Interviewer: An arginine on a strand, within reach of several binder side chains, marks this site on 8-oxo-dGTP diphosphatase from an Omnitrophica bacterium.

The target is: MKSATAGVIWDQDQVLIAKRRKDEYWEFPGGKIEPGESAQECLIREIREELSISIRIEEYLARIQGRFRGRDMDLHAFHAVWVAGDLDLSVHTEVRRIDPLELPQYRFIHEDREIVKIIKP

The starting 88-residue minibinder is: MKKEFKLKVNGIDFEISYPKRKPYKFVSVQFPDGEPVIILLEKDKPREEPKAVLLAHFKFSLEKLGKLLEEESEELAEKILDEIEKND

Predicted structure:
């Protein structure tokens, strides 16, 4: 089982969401943890690679475990803030800064719907 | 494994560590009263770029902690980069 990360990234009072090119669902951006890398390092690296920005991890939000085809998935979600850089997308078709109250209007990938539930209430 | 060093700026002790990882260099800056700040510095960039990243992170910490002046943040950033470059 390979663990992954997701970032709830804040620009002041707005949260970043990213539209996936592959299936056009929305996600909180992140990626799979590489060997020798902490979850925090993974998230920071993935965000730099995918969005070209520097973030600061503020808080571990949740560990979300899921199951498909009999295998567990293991997702580590963090609160983070946008500290530096300008968006330049390499893998997503769109990024939006939204008011968290708008989150239910978006079609998220399965795992990230659990993140929406946690941060919405 | 990782490199660790300590710096003192304006009487405040900071602990810095970074694991060896290419092409990125992750620097952990331990402030006295909090969780470490993990900062990604890209390798092989003009020094002004990683310095600007460090200063942006320190400015955010200043707003929360109220402890460093802009000049002290410059000193901390320069010292971190000096140590990293000396060990590379």
């Amino acid at each position: 089982m390979k663990s992954a990360t997701a970032g709830v990234i804040w620009d002041q009072d707005q949260v970043l969401i990213a539209k996936r090119r592959k299936d056009e669902y929305w996600e909180f951006p992140g990626g799979k943890i590489e060997p020798g890398e902490s979850a925090q390092e993974c998230l920071i690296r993935e965000i730099r690679e995918e969005l070209s920005i520097s973030i600061r991890i503020e808080e571990y939000l949740a560990r979300i475990q899921g199951r498909f085809r009999g295998r567990d998935m293991d997702l580590h979600a963090f609160h983070a803030v946008w500290v530096a850089g300008d968006l330049d997308l390499s893998v997503h078709t769109e990024v939006r800064r939204i008011d968290p109250l708008e989150l239910p209007q978006y079609r998220f990938i399965h795992e990230d719907r659990e993140i929406v539930k946690i941060i919405k209430p | 494994m990782k490199k660790e060093f300590k710096l003192k700026v304006n009487g405040i002790d900071f602990e810095i560590s970074y694991p060896k990882r290419k092409p990125y260099k992750f620097v952990s800056v331990q402030f006295p009263d909090g969780e470490p700040v993990i900062i990604l510095l890209e390798k092989d960039k003009p020094r002004e770029e990683p310095k600007a990243v460090l200063l942006a992170h320190f400015k955010f910490s200043l707003e929360k902690l109220g402890k460093l002046l802009e000049e002290e943040s410059e000193e901390l950033a320069e010292k971190i980069l000096d140590e990293i470059e000396k060990n590379d």

What are we judging?

Designer: Every effect rests on a model's assessment of a predicted interface, so structures and outcomes are computed, not measured. The binder's first helix meets that arginine, target R56, while its sheet faces the target helix carrying E41, I44, R45 and R48.

Interviewer: How does F26W/H57F/K64R fare?

Designer: Binder F26 lies against that helix, H57 hydrogen-bonds to target S54 and R56, and K64 pairs with target E58. The candidate ranks lower. With no reliable pose, no single replacement can be blamed.

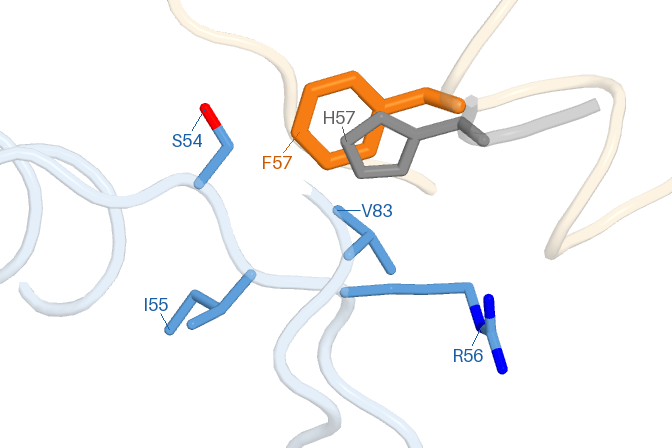
H57F beside target S54, I55, R56 and V83, with the old side chain gray, the new orange and the target blue. These views use one predicted model apiece and draw its polar contacts as dashes; the text counts only contacts that most of the models share.

Interviewer: And Y24I/F26R/F60Y?

Designer: Binder Y24 and F26 touch target R45, and F60 touches target R56, E58 and V81. Predicted affinity decreases, and the placement is uncertain. An arginine near target R45 may be repelled.

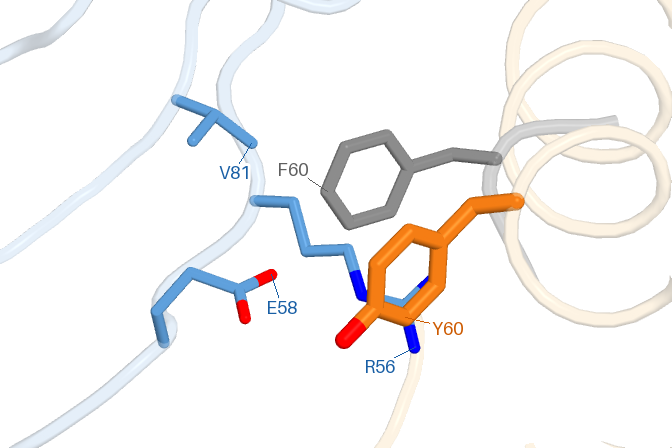
F60Y overlaid on the parent pose, near target R56, E58 and V81.

Interviewer: What about H57F/L65N/E72Q/D88N?

Designer: Only binder H57 has steady contacts, with target S54, R56 and V83. This ranks higher and becomes the parent sequence. F57 covers those residues plus target I55. Nonpolar packing may outweigh the lost hydrogen bonds, though the replacement isn't isolated.

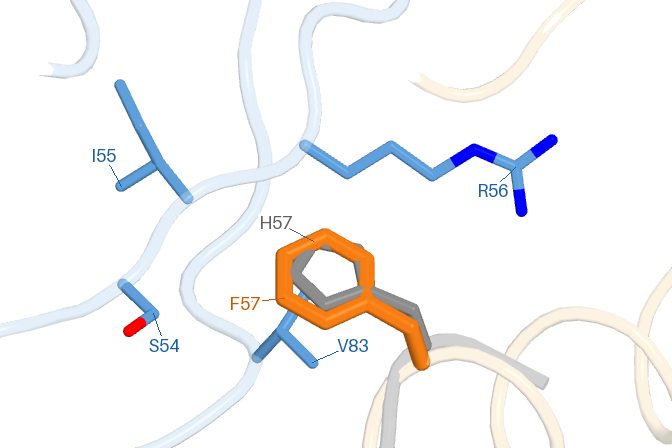
H57F with target S54, I55, R56 and V83.

Interviewer: What does F60Y/K67Y/L69N do?

Designer: Binder F60 rests on target R56 and V81; the two loop residues lack steady contacts. Predicted affinity is about unchanged, so the parent sequence stays. Y60 keeps the same partners, suggesting either ring fits.

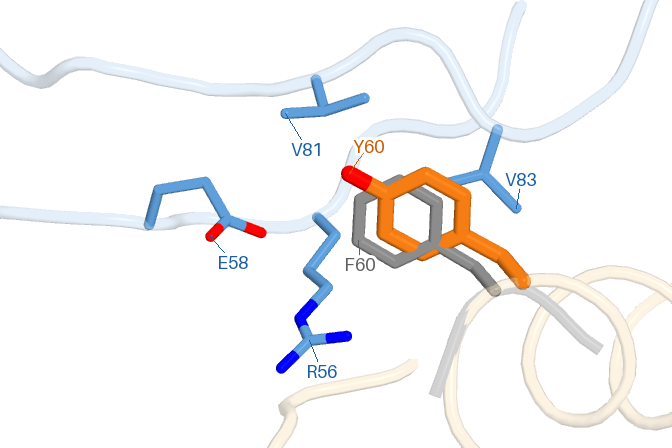
F60Y with target R56, E58, V81 and V83.

Interviewer: And E42M/V53L/A56G/K64E?

Designer: Binder E42 and K64 form salt bridges with target R48 and E58, while V53 and A56 graze the surface. The candidate is predicted to bind far worse and has no dependable placement. Removing both charge pairs is a plausible cause.

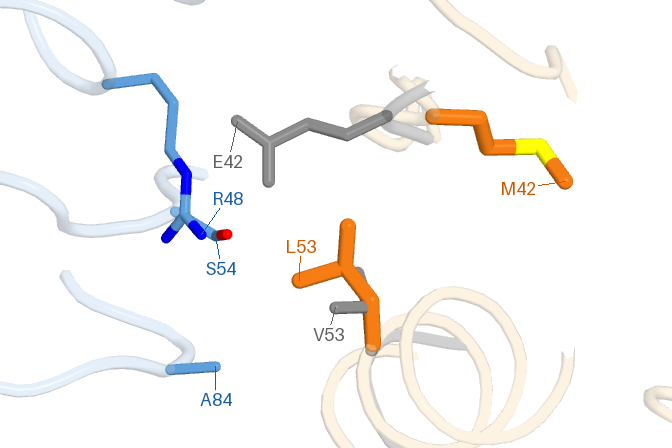
V53L/E42M overlaid on the parent pose, near target R48, S54 and A84.

Interviewer: How about F57L/F60V/K64R?

Designer: These binder helix residues face the target strand from S54 to E58. Predicted affinity decreases sharply, leaving no clear pose. Smaller side chains may cover the strand less well than the rings.

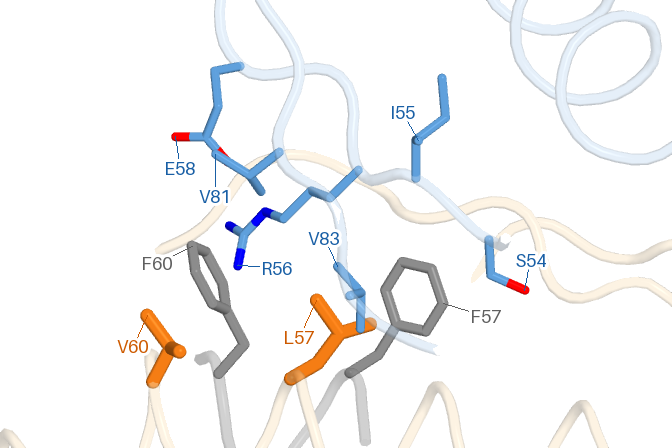
F57L/F60V overlaid on the parent pose, near target S54, R56, V81 and V83.

Interviewer: What happens with F26R/L40Y/E42D/S61G?

Designer: Binder F26, L40 and E42 line the target helix, and S61 hydrogen-bonds to target R56. It ranks far lower, without a trustworthy pose. Aspartate may fall short of target R48, and glycine may loosen the binder's helix.

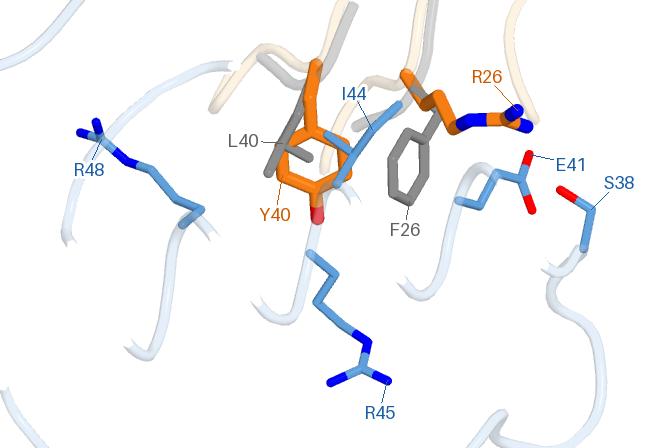
F26R/L40Y overlaid on the parent pose, near target E41, I44, R45 and R48.

Interviewer: And E35K/P50G/F57H/Q72E?

Designer: Only binder F57 has steady partners, target S54 through R56 and V83. Predicted affinity decreases greatly, and the pose is unresolved. That fits a preference for phenylalanine, though the other replacements may contribute.

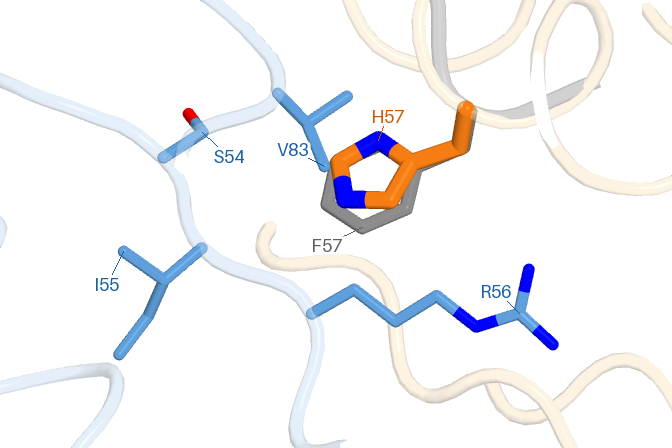
F57H overlaid on the parent pose, near target S54, I55, R56 and V83.

Interviewer: Where does F26I/I38S/E42M/F60M land?

Designer: Binder F26 and I38 touch target I44, E42 pairs with target R48, and F60 lies on target R56 and V81. It ranks far lower, with no settled arrangement. Lost packing and a lost salt bridge could both matter.

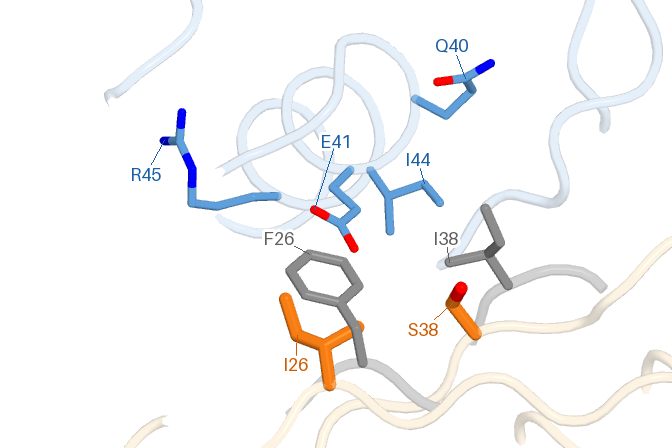
I38S/F26I overlaid on the parent pose, near target Q40, E41, I44 and R45.

Interviewer: What about K25T/E48S/E70D?

Designer: None of these binder residues steadily touches the target. Predicted affinity increases, making this the parent sequence. The new residues lack steady contacts too, so contacts don't explain the gain.

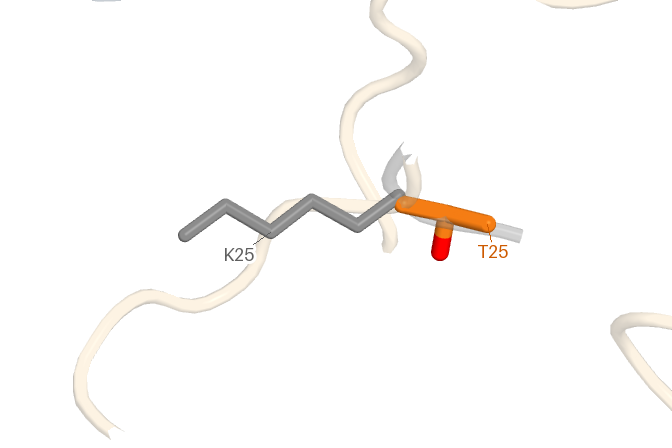
K25T, with no target residue near enough to draw.

Interviewer: And K22Y/E42W/F57P/K64I?

Designer: Binder K22, in a loop, pairs with target E34 and E49, and E42 with target R48. F57 covers its strand patch, and K64 brushes target E58. The candidate is predicted to bind far worse, with no reliable pose. Salt bridges are removed, and proline probably distorts the binder's helix.

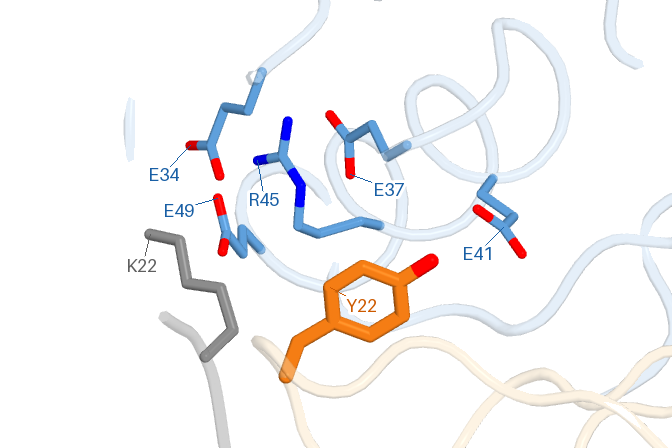
K22Y overlaid on the parent pose, near target E34, R45 and E49.

Interviewer: How does Y24F/F26W/V53M compare?

Designer: Binder Y24 hydrogen-bonds to target E49, F26 touches target E41 and I44, and V53 skims target S54. It ranks far lower and cannot be placed with confidence. The missing hydroxyl or the added bulk may be responsible.

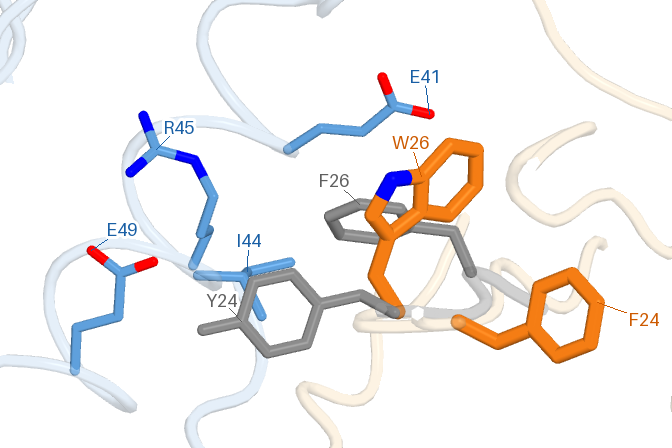
F26W/Y24F overlaid on the parent pose, near target E41, I44, R45 and E49.

Interviewer: And K2N/F26R/F57M/K64L?

Designer: Binder K2 pairs with target E41, F26 and F57 lie on the target's helix and strands, and K64 grazes target E58. Predicted affinity decreases steeply. The pose is uncertain, but losing a ring from each patch seems costly.

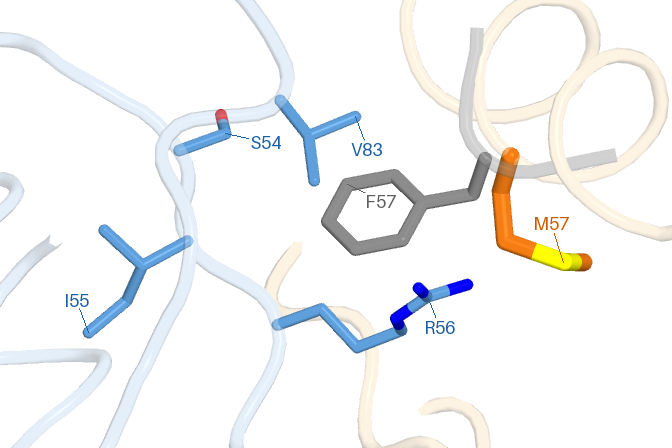
F57M overlaid on the parent pose, near target S54, I55, R56 and V83.

Interviewer: What comes of P19K/F60Y/S61D?

Designer: Binder P19 has no steady partner, F60 touches target R56 and V83, and S61 just reaches target R56. This is predicted to bind better and becomes the parent sequence. K19 pairs with target E41 and hydrogen-bonds to the target's G36 backbone. Y60 hydrogen-bonds to target E58, and D61 pairs with target R56, although binder F26 leaves target I44. Since the earlier candidate with F60Y/K67Y/L69N is neutral, the new charge pairs may matter most.

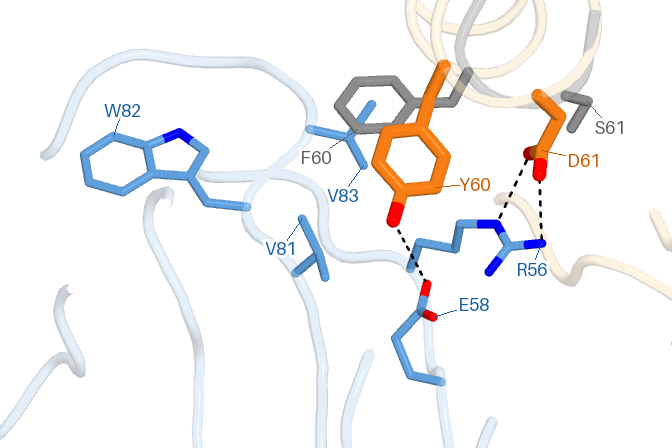
F60Y/S61D with target R56, E58, V81 and V83.

Interviewer: And L40W/A56Q/Y60L/D61E?

Designer: Binder L40 touches target I44, R45 and R48, A56 brushes target V83 and A84, and Y60 and D61 engage target R56. It ranks far lower. The new side chains keep those partners, but the hydrogen bonds from binder 60 to target E58 and binder Y24 to target E49 disappear, which may explain some of the drop.

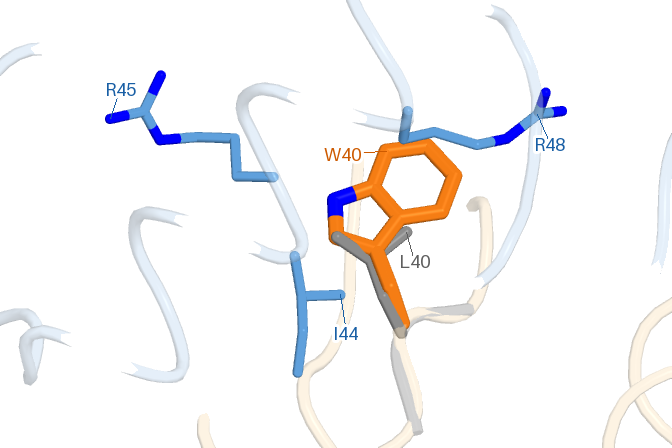
L40W with target I44, R45 and R48.

Interviewer: How about Y24G/F26Y/L40I?

Designer: Binder Y24 meets target R45 and E49, F26 meets target E41, and L40 spans target I44, R45 and R48. Predicted affinity decreases greatly. G24 has no steady contact, and I40 loses target R48, though Y26 gains target R45. Removing tyrosine 24 probably costs both packing and strand stability.

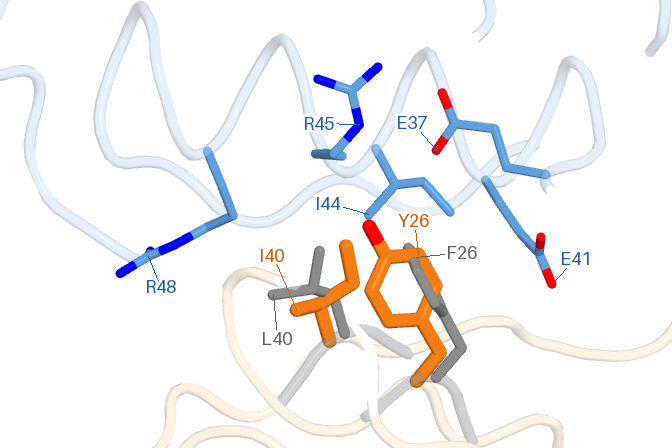
L40I/F26Y with target E41, I44, R45 and R48.

Interviewer: And E15P/R21K/P36T/L68I?

Designer: Only binder R21 has steady contacts, lying against target E37 and hydrogen-bonding to the target's P35 backbone. The candidate ranks higher and is carried forward. K21 keeps that bond and pairs with target E34 and E37, while binder E35 gains a salt bridge to target R56. Better charge matching is a likely reason, though no replacement is isolated.

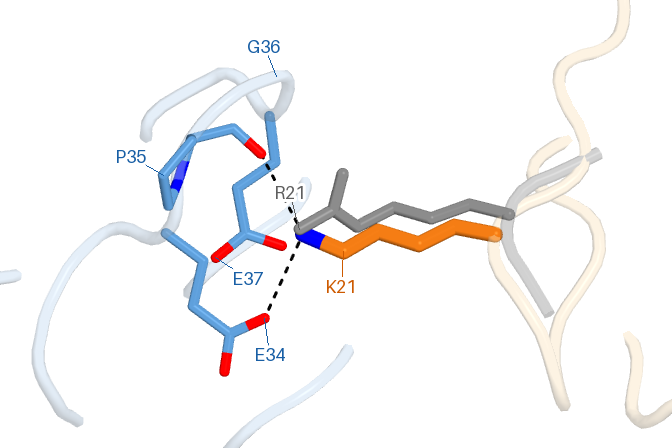
R21K with target E34, P35, G36 and E37.

Interviewer: Which design is best overall?

Designer: That one, which is predicted to bind far better than the start. It combines H57F/L65N/E72Q/D88N, K25T/E48S/E70D, P19K/F60Y/S61D and E15P/R21K/P36T/L68I.

Its sequence is: MKKEFKLKVNGIDFPISYKKKKPYTFVSVQFPDGETVIILLEKDKPRSEPKAVLLAFFKYDLEKNGKILDEQSEELAEKILDEIEKNN

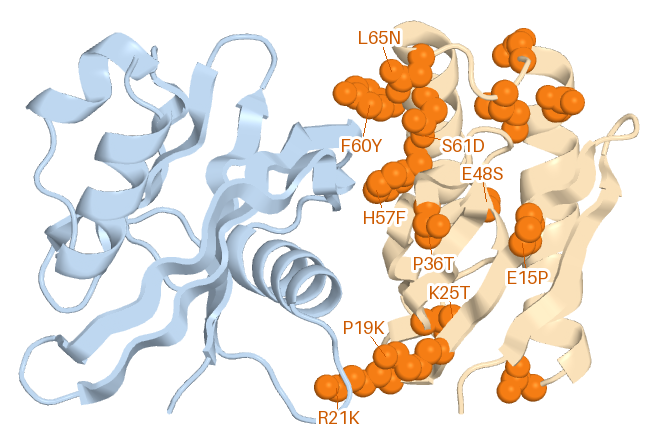
The final complex, with the target pale blue, the binder pale orange and side chains differing from the start as orange spheres.

Interviewer: What does this target want from a binder?

Designer: The predictions favor surrounding target R56 with both packing and negative charge, which suits an arginine's long chain and charged tip. Binder F57, Y60 and V37 supply the packing, and D61 and E35 the charge, with Y60 also hydrogen-bonding to target E58.

Along the target helix, they favor nonpolar binder F26, I38 and L40, flanked by Y24 for target E49 and E42 for target R48. Lysines at binder 19 and 21 complement the acidic target residues E34, E37 and E41.

They disfavor candidates that lose the rings at binder 24, 57 or 60, put arginine or tryptophan at 26, or replace L40 or E42. Because the replacements come in groups, each of these preferences remains an inference.